Client: My target is a domain of the bacterial polyketide synthase PksJ: MDKEQLINYMKMTLAEIIGCDADDIDENTSFFKLGITSVQALKVINKMRKKLNVEINPAAIFQYKCISDLAAYFLTLI

The starting binder is this nanobody, numbered sequentially along its chain: EVQLQASGGGLVQPGGSLRLSCAASGITLSDYDMSWYRQAPGKQREVVATILAEGIIAYQDSVEGRFTISRDMAKNTVYLQMNSLKPEDTAVYFCNAESAYDPDVDYWGQGTQVTVSS

How does it sit?

Consultant: Every structure and binding outcome here is a computer prediction, not a measurement. The nanobody covers a helical, lysine-rich face. Its E98 forms salt bridges with target K43, K47 and K50, while its D33, E54 and D104 pair with K50, R49 and K51, respectively. Alongside, binder V47, T50, L52 and A58 cover a hydrophobic patch around target V39 and L42.

Client: The first variant has I56->M in CDR2, where the isoleucine grazes target L42, and E98->Y in CDR3, at the glutamate bridging those lysines. Is it an upgrade for binding?

Consultant: No, it's a large predicted downgrade, with no reliable placement on the target. Losing the negative charge among the lysines is a plausible cause, though the methionine may contribute.

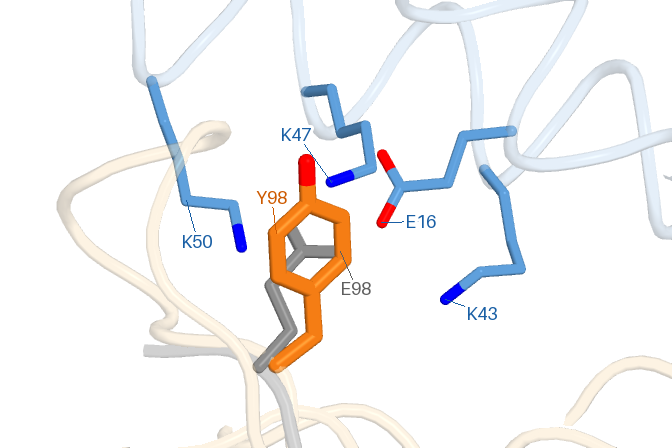
E98->Y overlaid on the earlier pose, with the old side chain gray, the new one orange, and target E16, K43, K47 and K50 blue. Only one of the repeated predictions is pictured each time, with dashes for its possible hydrogen bonds; the text follows the consensus of the predictions, so the two can differ.

Client: Binder S35 in CDR1 hydrogen-bonds to target K43, and L52 in CDR2 rests against target L42 and N46. Could you let me know whether S35->Q with L52->V tends to improve or spoil binding?

Consultant: It tends to spoil predicted binding badly, and no clear arrangement emerges. Glutamine may be too long for the serine's space, and valine too short to reach L42.

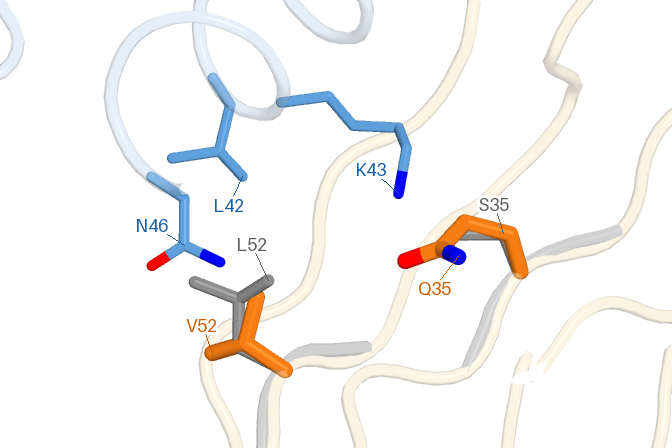
L52->V and S35->Q overlaid on the earlier pose, beside target L42, K43 and N46.

Client: Tell me whether L52->F with P103->Y leaves binding better or worse. The leucine meets target L42 and N46. The CDR3 proline lies against target K47, K50 and K51, with a backbone hydrogen bond to K47.

Consultant: Far worse, as modelled. The new contacts are uncertain, but aromatic rings may be too bulky where smaller side chains already fit closely.

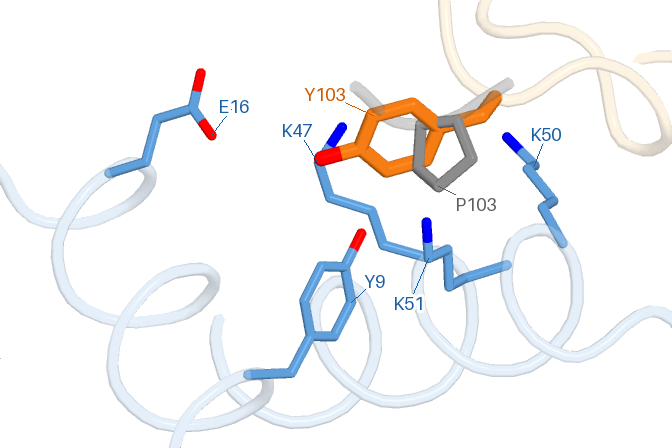
P103->Y with target Y9, E16, K47, K50 and K51.

Client: Binder Y59 in CDR2 skims target S38 and V39, and D106 in CDR3 sits near the like-charged target E16. Label Y59->W with D106->R as gain, loss or neutral.

Consultant: A large computed loss, without a dependable binding geometry. Arginine could in principle pair with E16, but it also brings positive charge toward a lysine-rich face. That, or tryptophan's bulk, might be responsible.

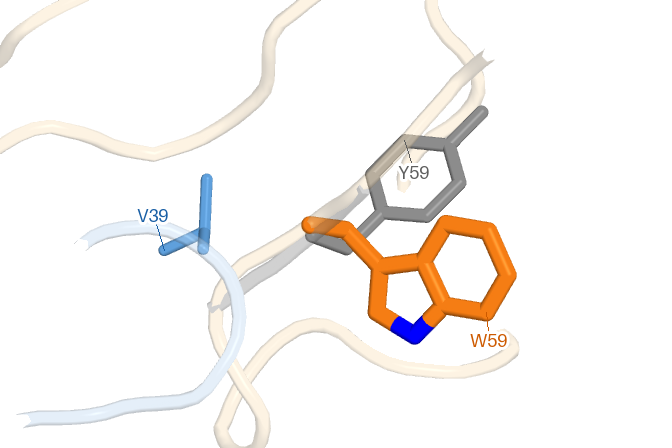
Y59->W overlaid on the earlier pose, near target V39.

Client: L52->N with E98->Q changes the leucine on target L42 and the glutamate among the lysines. Is my colleague right that this variant binds more poorly?

Consultant: Yes, it is expected to bind much more poorly, and its position is unresolved. Both substitutions roughly preserve size, which suggests that chemistry matters: asparagine gives up hydrophobic surface, and glutamine gives up charge.

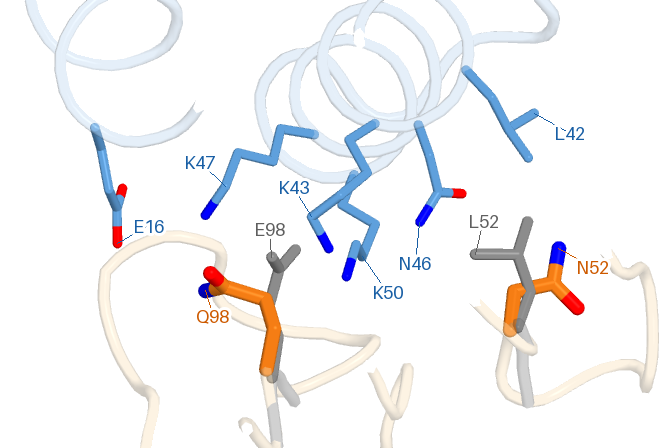
E98->Q and L52->N overlaid on the earlier pose, with target L42, K43, N46, K47 and K50.

Client: Is S35->G with L52->V an upgrade? Again, the serine bonds to target K43 and the leucine touches L42 and N46.

Consultant: No, it's a predicted downgrade, with no trustworthy pose. Glycine removes the hydroxyl that serves K43. Still, the drop is milder than with glutamine alongside the same valine, so position 35 may tolerate shrinking better than growing.

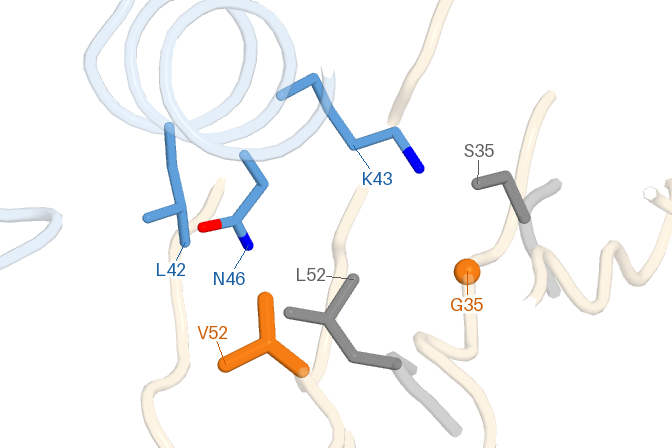
L52->V and S35->G beside target L42, K43 and N46.

Client: S35->Y replaces that same partner of K43. It comes with D104->S in CDR3, where the aspartate hydrogen-bonds to target Y9 and pairs with K51. Does this tend to improve or spoil binding?

Consultant: It tends to spoil it severely in the prediction, leaving the contacts unclear. Tyrosine may crowd K43, while serine takes away a charge that complements this face.

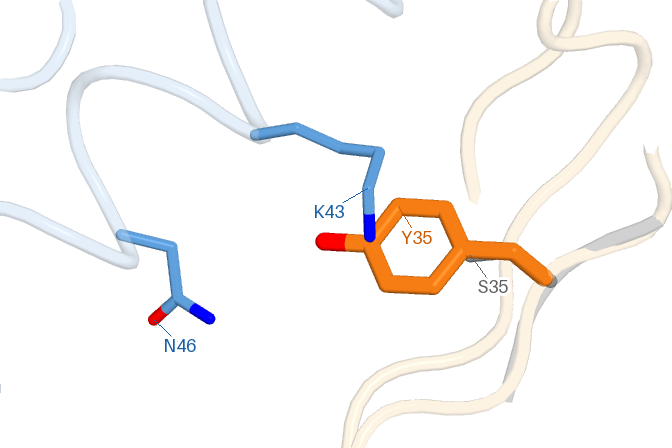
S35->Y overlaid on the earlier pose, near target K43 and N46.

Client: In CDR3, the S99 backbone bonds to target K50, and P103 lies along K47, K50 and K51. Tell me whether S99->D with P103->V leaves binding better or worse.

Consultant: Better, by prediction, so this becomes the working design. D99 keeps the backbone bond, and V103 touches K47 and K50 without proline's bond to K47. Binder I56 and D61 gain contact with target P58 and T37, respectively. The D104 salt bridge goes, as does the close fit of T50 on target V39 and E98 on K47. Added negative charge or a more flexible loop may help, but I can't separate them.

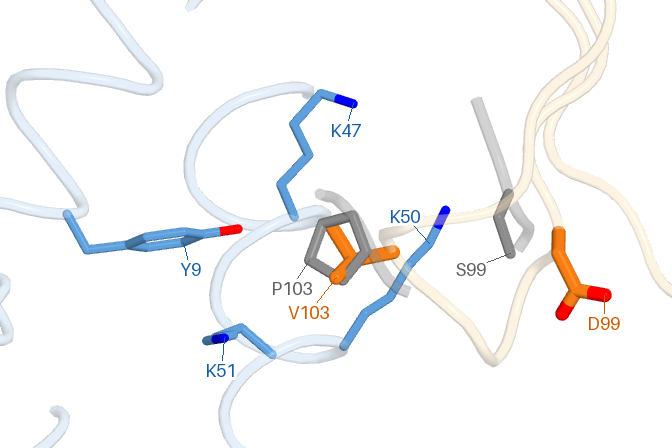
P103->V and S99->D with target Y9, K47, K50 and K51.

Client: On that design, label T50->Y with D106->E as gain, loss or neutral. The CDR2 threonine now only brushes target V39 and K43, and D106 has no lasting contact.

Consultant: A predicted gain, and both substitutions carry forward. Y50 lies against target L42 and K43 and hydrogen-bonds to N46. Binder framework Y37 now touches and hydrogen-bonds to K43, and the Y59 backbone bonds to target S38. E106 finds no steady partner, so the likelier explanation is that tyrosine fills spare room, though it isn't tested alone.

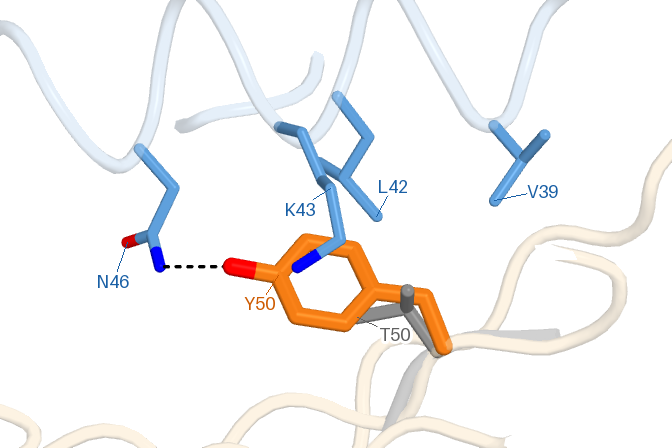
T50->Y among target V39, L42, K43 and N46.

Client: Is E54->D with A100->T an upgrade over the working design? E54 in CDR2 has a salt bridge to target R49, and A100 in CDR3 just reaches K50.

Consultant: Yes, it's a computed upgrade, and both are kept. The shorter D54 loses steady contact, but T100 hydrogen-bonds to R49, including through the backbone, and binder Y50 settles against N46. These gains may outweigh the lost bridge, since exposed salt bridges often contribute little.

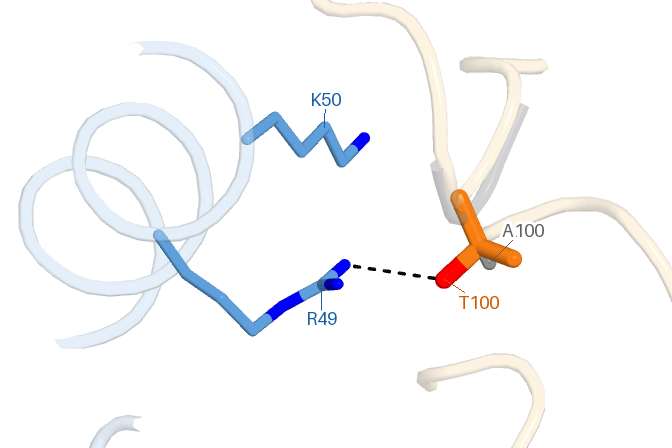
A100->T beside target R49 and K50.

Client: Binder E98 still bridges target K43, K47 and K50, and the D99 backbone bonds to K50. I'd like to know whether E98->Q with D99->S tends to improve or spoil binding.

Consultant: It tends to spoil modelled binding greatly, and no convincing complex forms. Neighbouring negative charges disappear together, probably leaving the lysines poorly compensated. Glutamine can hydrogen-bond, but it cannot form a salt bridge.

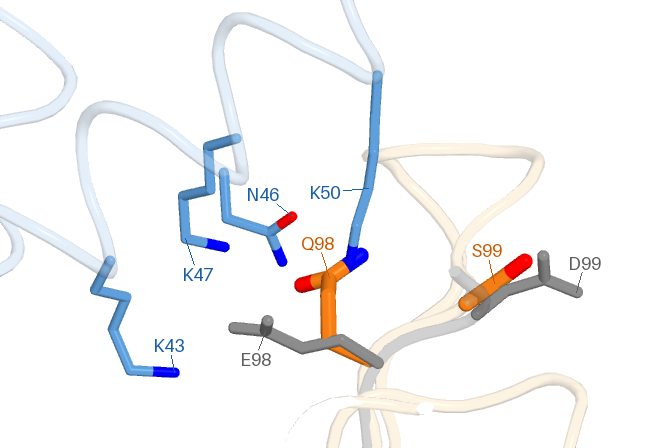
E98->Q and D99->S overlaid on the earlier pose, with target K43, N46, K47 and K50.

Client: D33 in CDR1 bonds to target N46 and pairs with R49 and K50, while Y50 covers L42, K43 and N46. Does D33->G with Y50->L leave binding better or worse?

Consultant: Much worse in the prediction, with no settled placement. Glycine has no charge to offer, and leucine cannot make tyrosine's hydrogen bond, so I suspect that the polar network around N46 unravels.

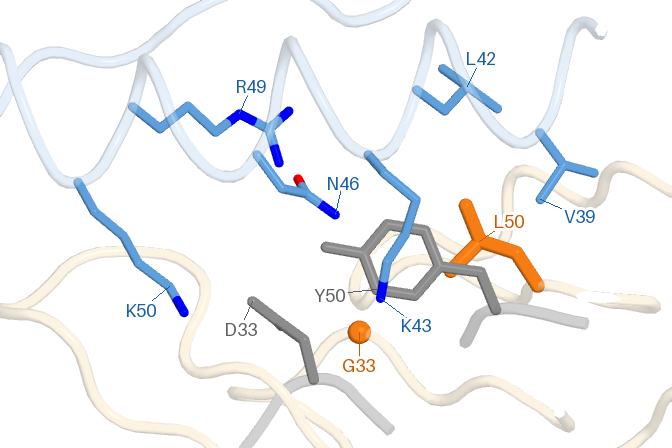
Y50->L and D33->G with target V39, L42, K43, N46, R49 and K50.

Client: Label Y50->T with V103->Y as gain, loss or neutral. Y50 has those same contacts, and V103 now rests along target K47, K50 and K51.

Consultant: A heavy predicted loss, and the pose is too uncertain to read. Threonine presumably reopens the space that the ring fills. Tyrosine at 103 also appears in an earlier losing variant, which hints at crowding, though neither variant isolates it.

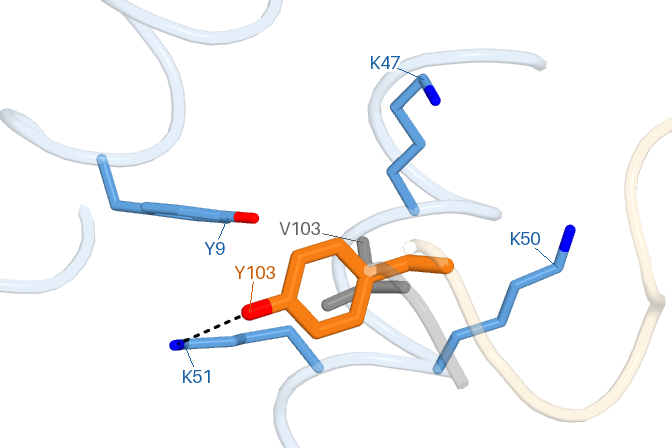
V103->Y near target Y9, K47, K50 and K51.

Client: My colleague thinks D33->Q with Y59->A binds more poorly. The aspartate engages target N46, R49 and K50, while the tyrosine lightly touches S38 and V39. Is that true?

Consultant: Yes, predicted binding is far poorer, with no well-defined complex. Neutralizing position 33 seems the likelier cause, given its salt bridges, although Y59 might support the nanobody's own structure.

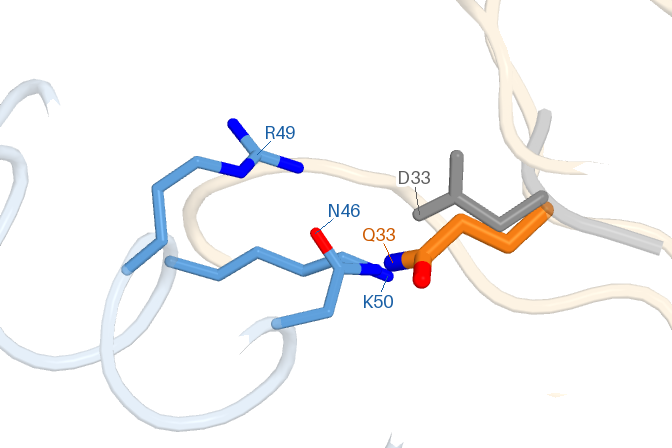
D33->Q overlaid on the earlier pose, beside target N46, R49 and K50.

Client: Is Y50->D with Y59->S an upgrade? It replaces the ring on target L42, K43 and N46, and the ring skimming S38 and V39.

Consultant: No, it's a steep downgrade as computed. D50 does form a salt bridge with K43, and S59 remains a glancing contact. However, binder Y37 and E98 both lose their hold on K43. The new acid seems to compete for an already well-served lysine while sacrificing the ring's broad contact.

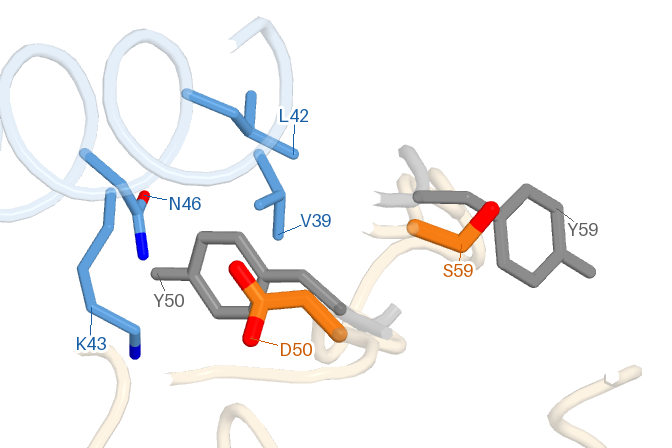
Y50->D and Y59->S with target V39, L42, K43 and N46.

Client: Binder S35 bonds to target K43, and I56 now leans on L42. Would S35->R with I56->V tend to improve or spoil binding?

Consultant: It is expected to spoil it badly, and the binder finds no reliable seat. Arginine probably brings both bulk and repulsion next to K43, while the shorter valine may loosen contact with L42.

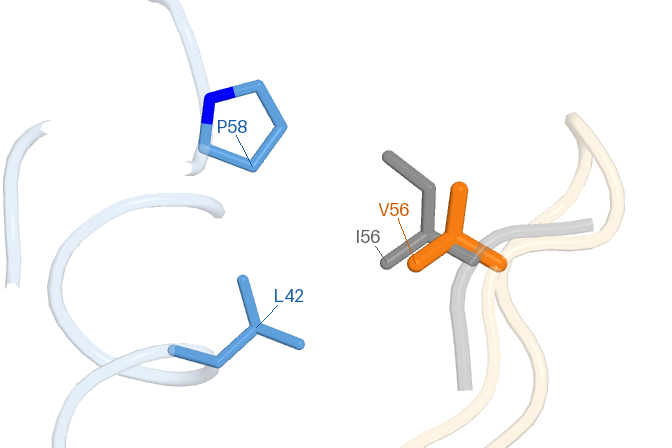
I56->V overlaid on the earlier pose, near target L42 and P58.

Client: Y59->F with E98->D alters the light contact with target S38 and V39, and the bridges to K43, K47 and K50. Does it bind more poorly, as my colleague thinks?

Consultant: Yes, the prediction sides with your colleague. F59 still only grazes the target. D98 keeps K43 and K47 but loses K50, and binder Y37 loses its hydrogen bond to K43. The drop is smaller than in the variants that neutralize position 98, suggesting that charge matters most and reach matters too.

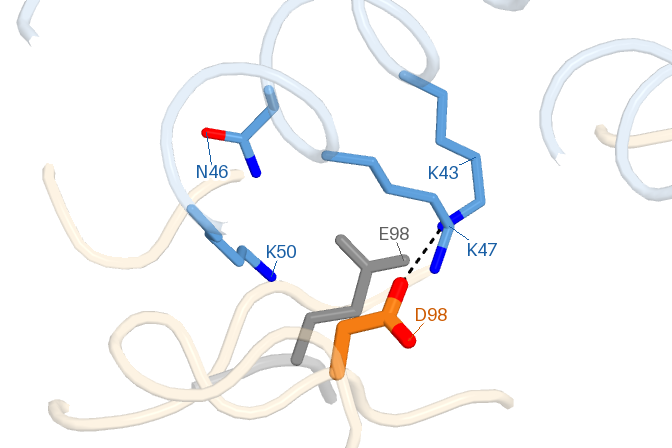
E98->D among target K43, N46, K47 and K50.

Client: Which design comes out best overall?

Consultant: The one carrying T50->Y, E54->D, S99->D, A100->T, P103->V and D106->E. Its predicted binding is far better than the starting design's, with moderate confidence in the interface. Its sequence is: EVQLQASGGGLVQPGGSLRLSCAASGITLSDYDMSWYRQAPGKQREVVAYILADGIIAYQDSVEGRFTISRDMAKNTVYLQMNSLKPEDTAVYFCNAEDTYDVDVEYWGQGTQVTVSS

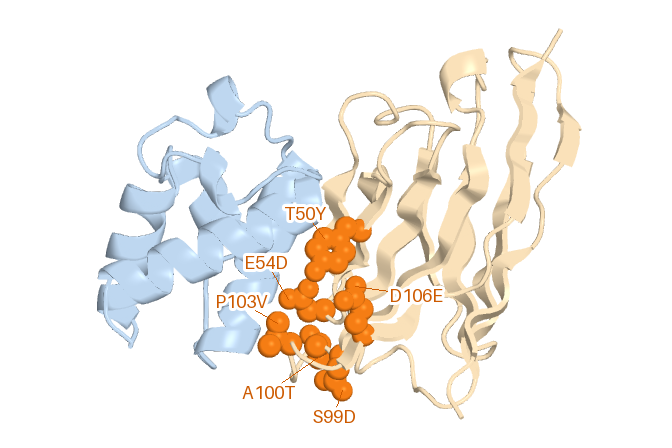
The whole final complex, with the target pale blue, the binder pale orange and the side chains that differ from the start as orange spheres.

Client: What does this target want from a binder?

Consultant: The predictions favor well-placed acids facing its basic helix: binder D33 for target N46, R49 and K50, and a full-length glutamate at 98 for K43, K47 and K50. They favor tyrosine at 50 across L42, K43 and N46, with a small serine at 35 and Y37 also holding K43.

Hydrophobic binder residues V47, L52, I56 and A58 cover the patch around target V39 and L42, with binder Q60 bonding to T37 beside them. In CDR3, the favored combination is D99 bonding to K50 through its backbone, T100 bonding to R49, and a compact V103 along the lysines.

Because the substitutions come in pairs, individual blame is inferred. Even so, the predictions argue against neutralizing 33 or 98, enlarging 35, replacing L52 or Y50, putting tyrosine at 103, or adding arginine near this positive face. They also caution against gaining a salt bridge at the cost of a lysine's existing partners.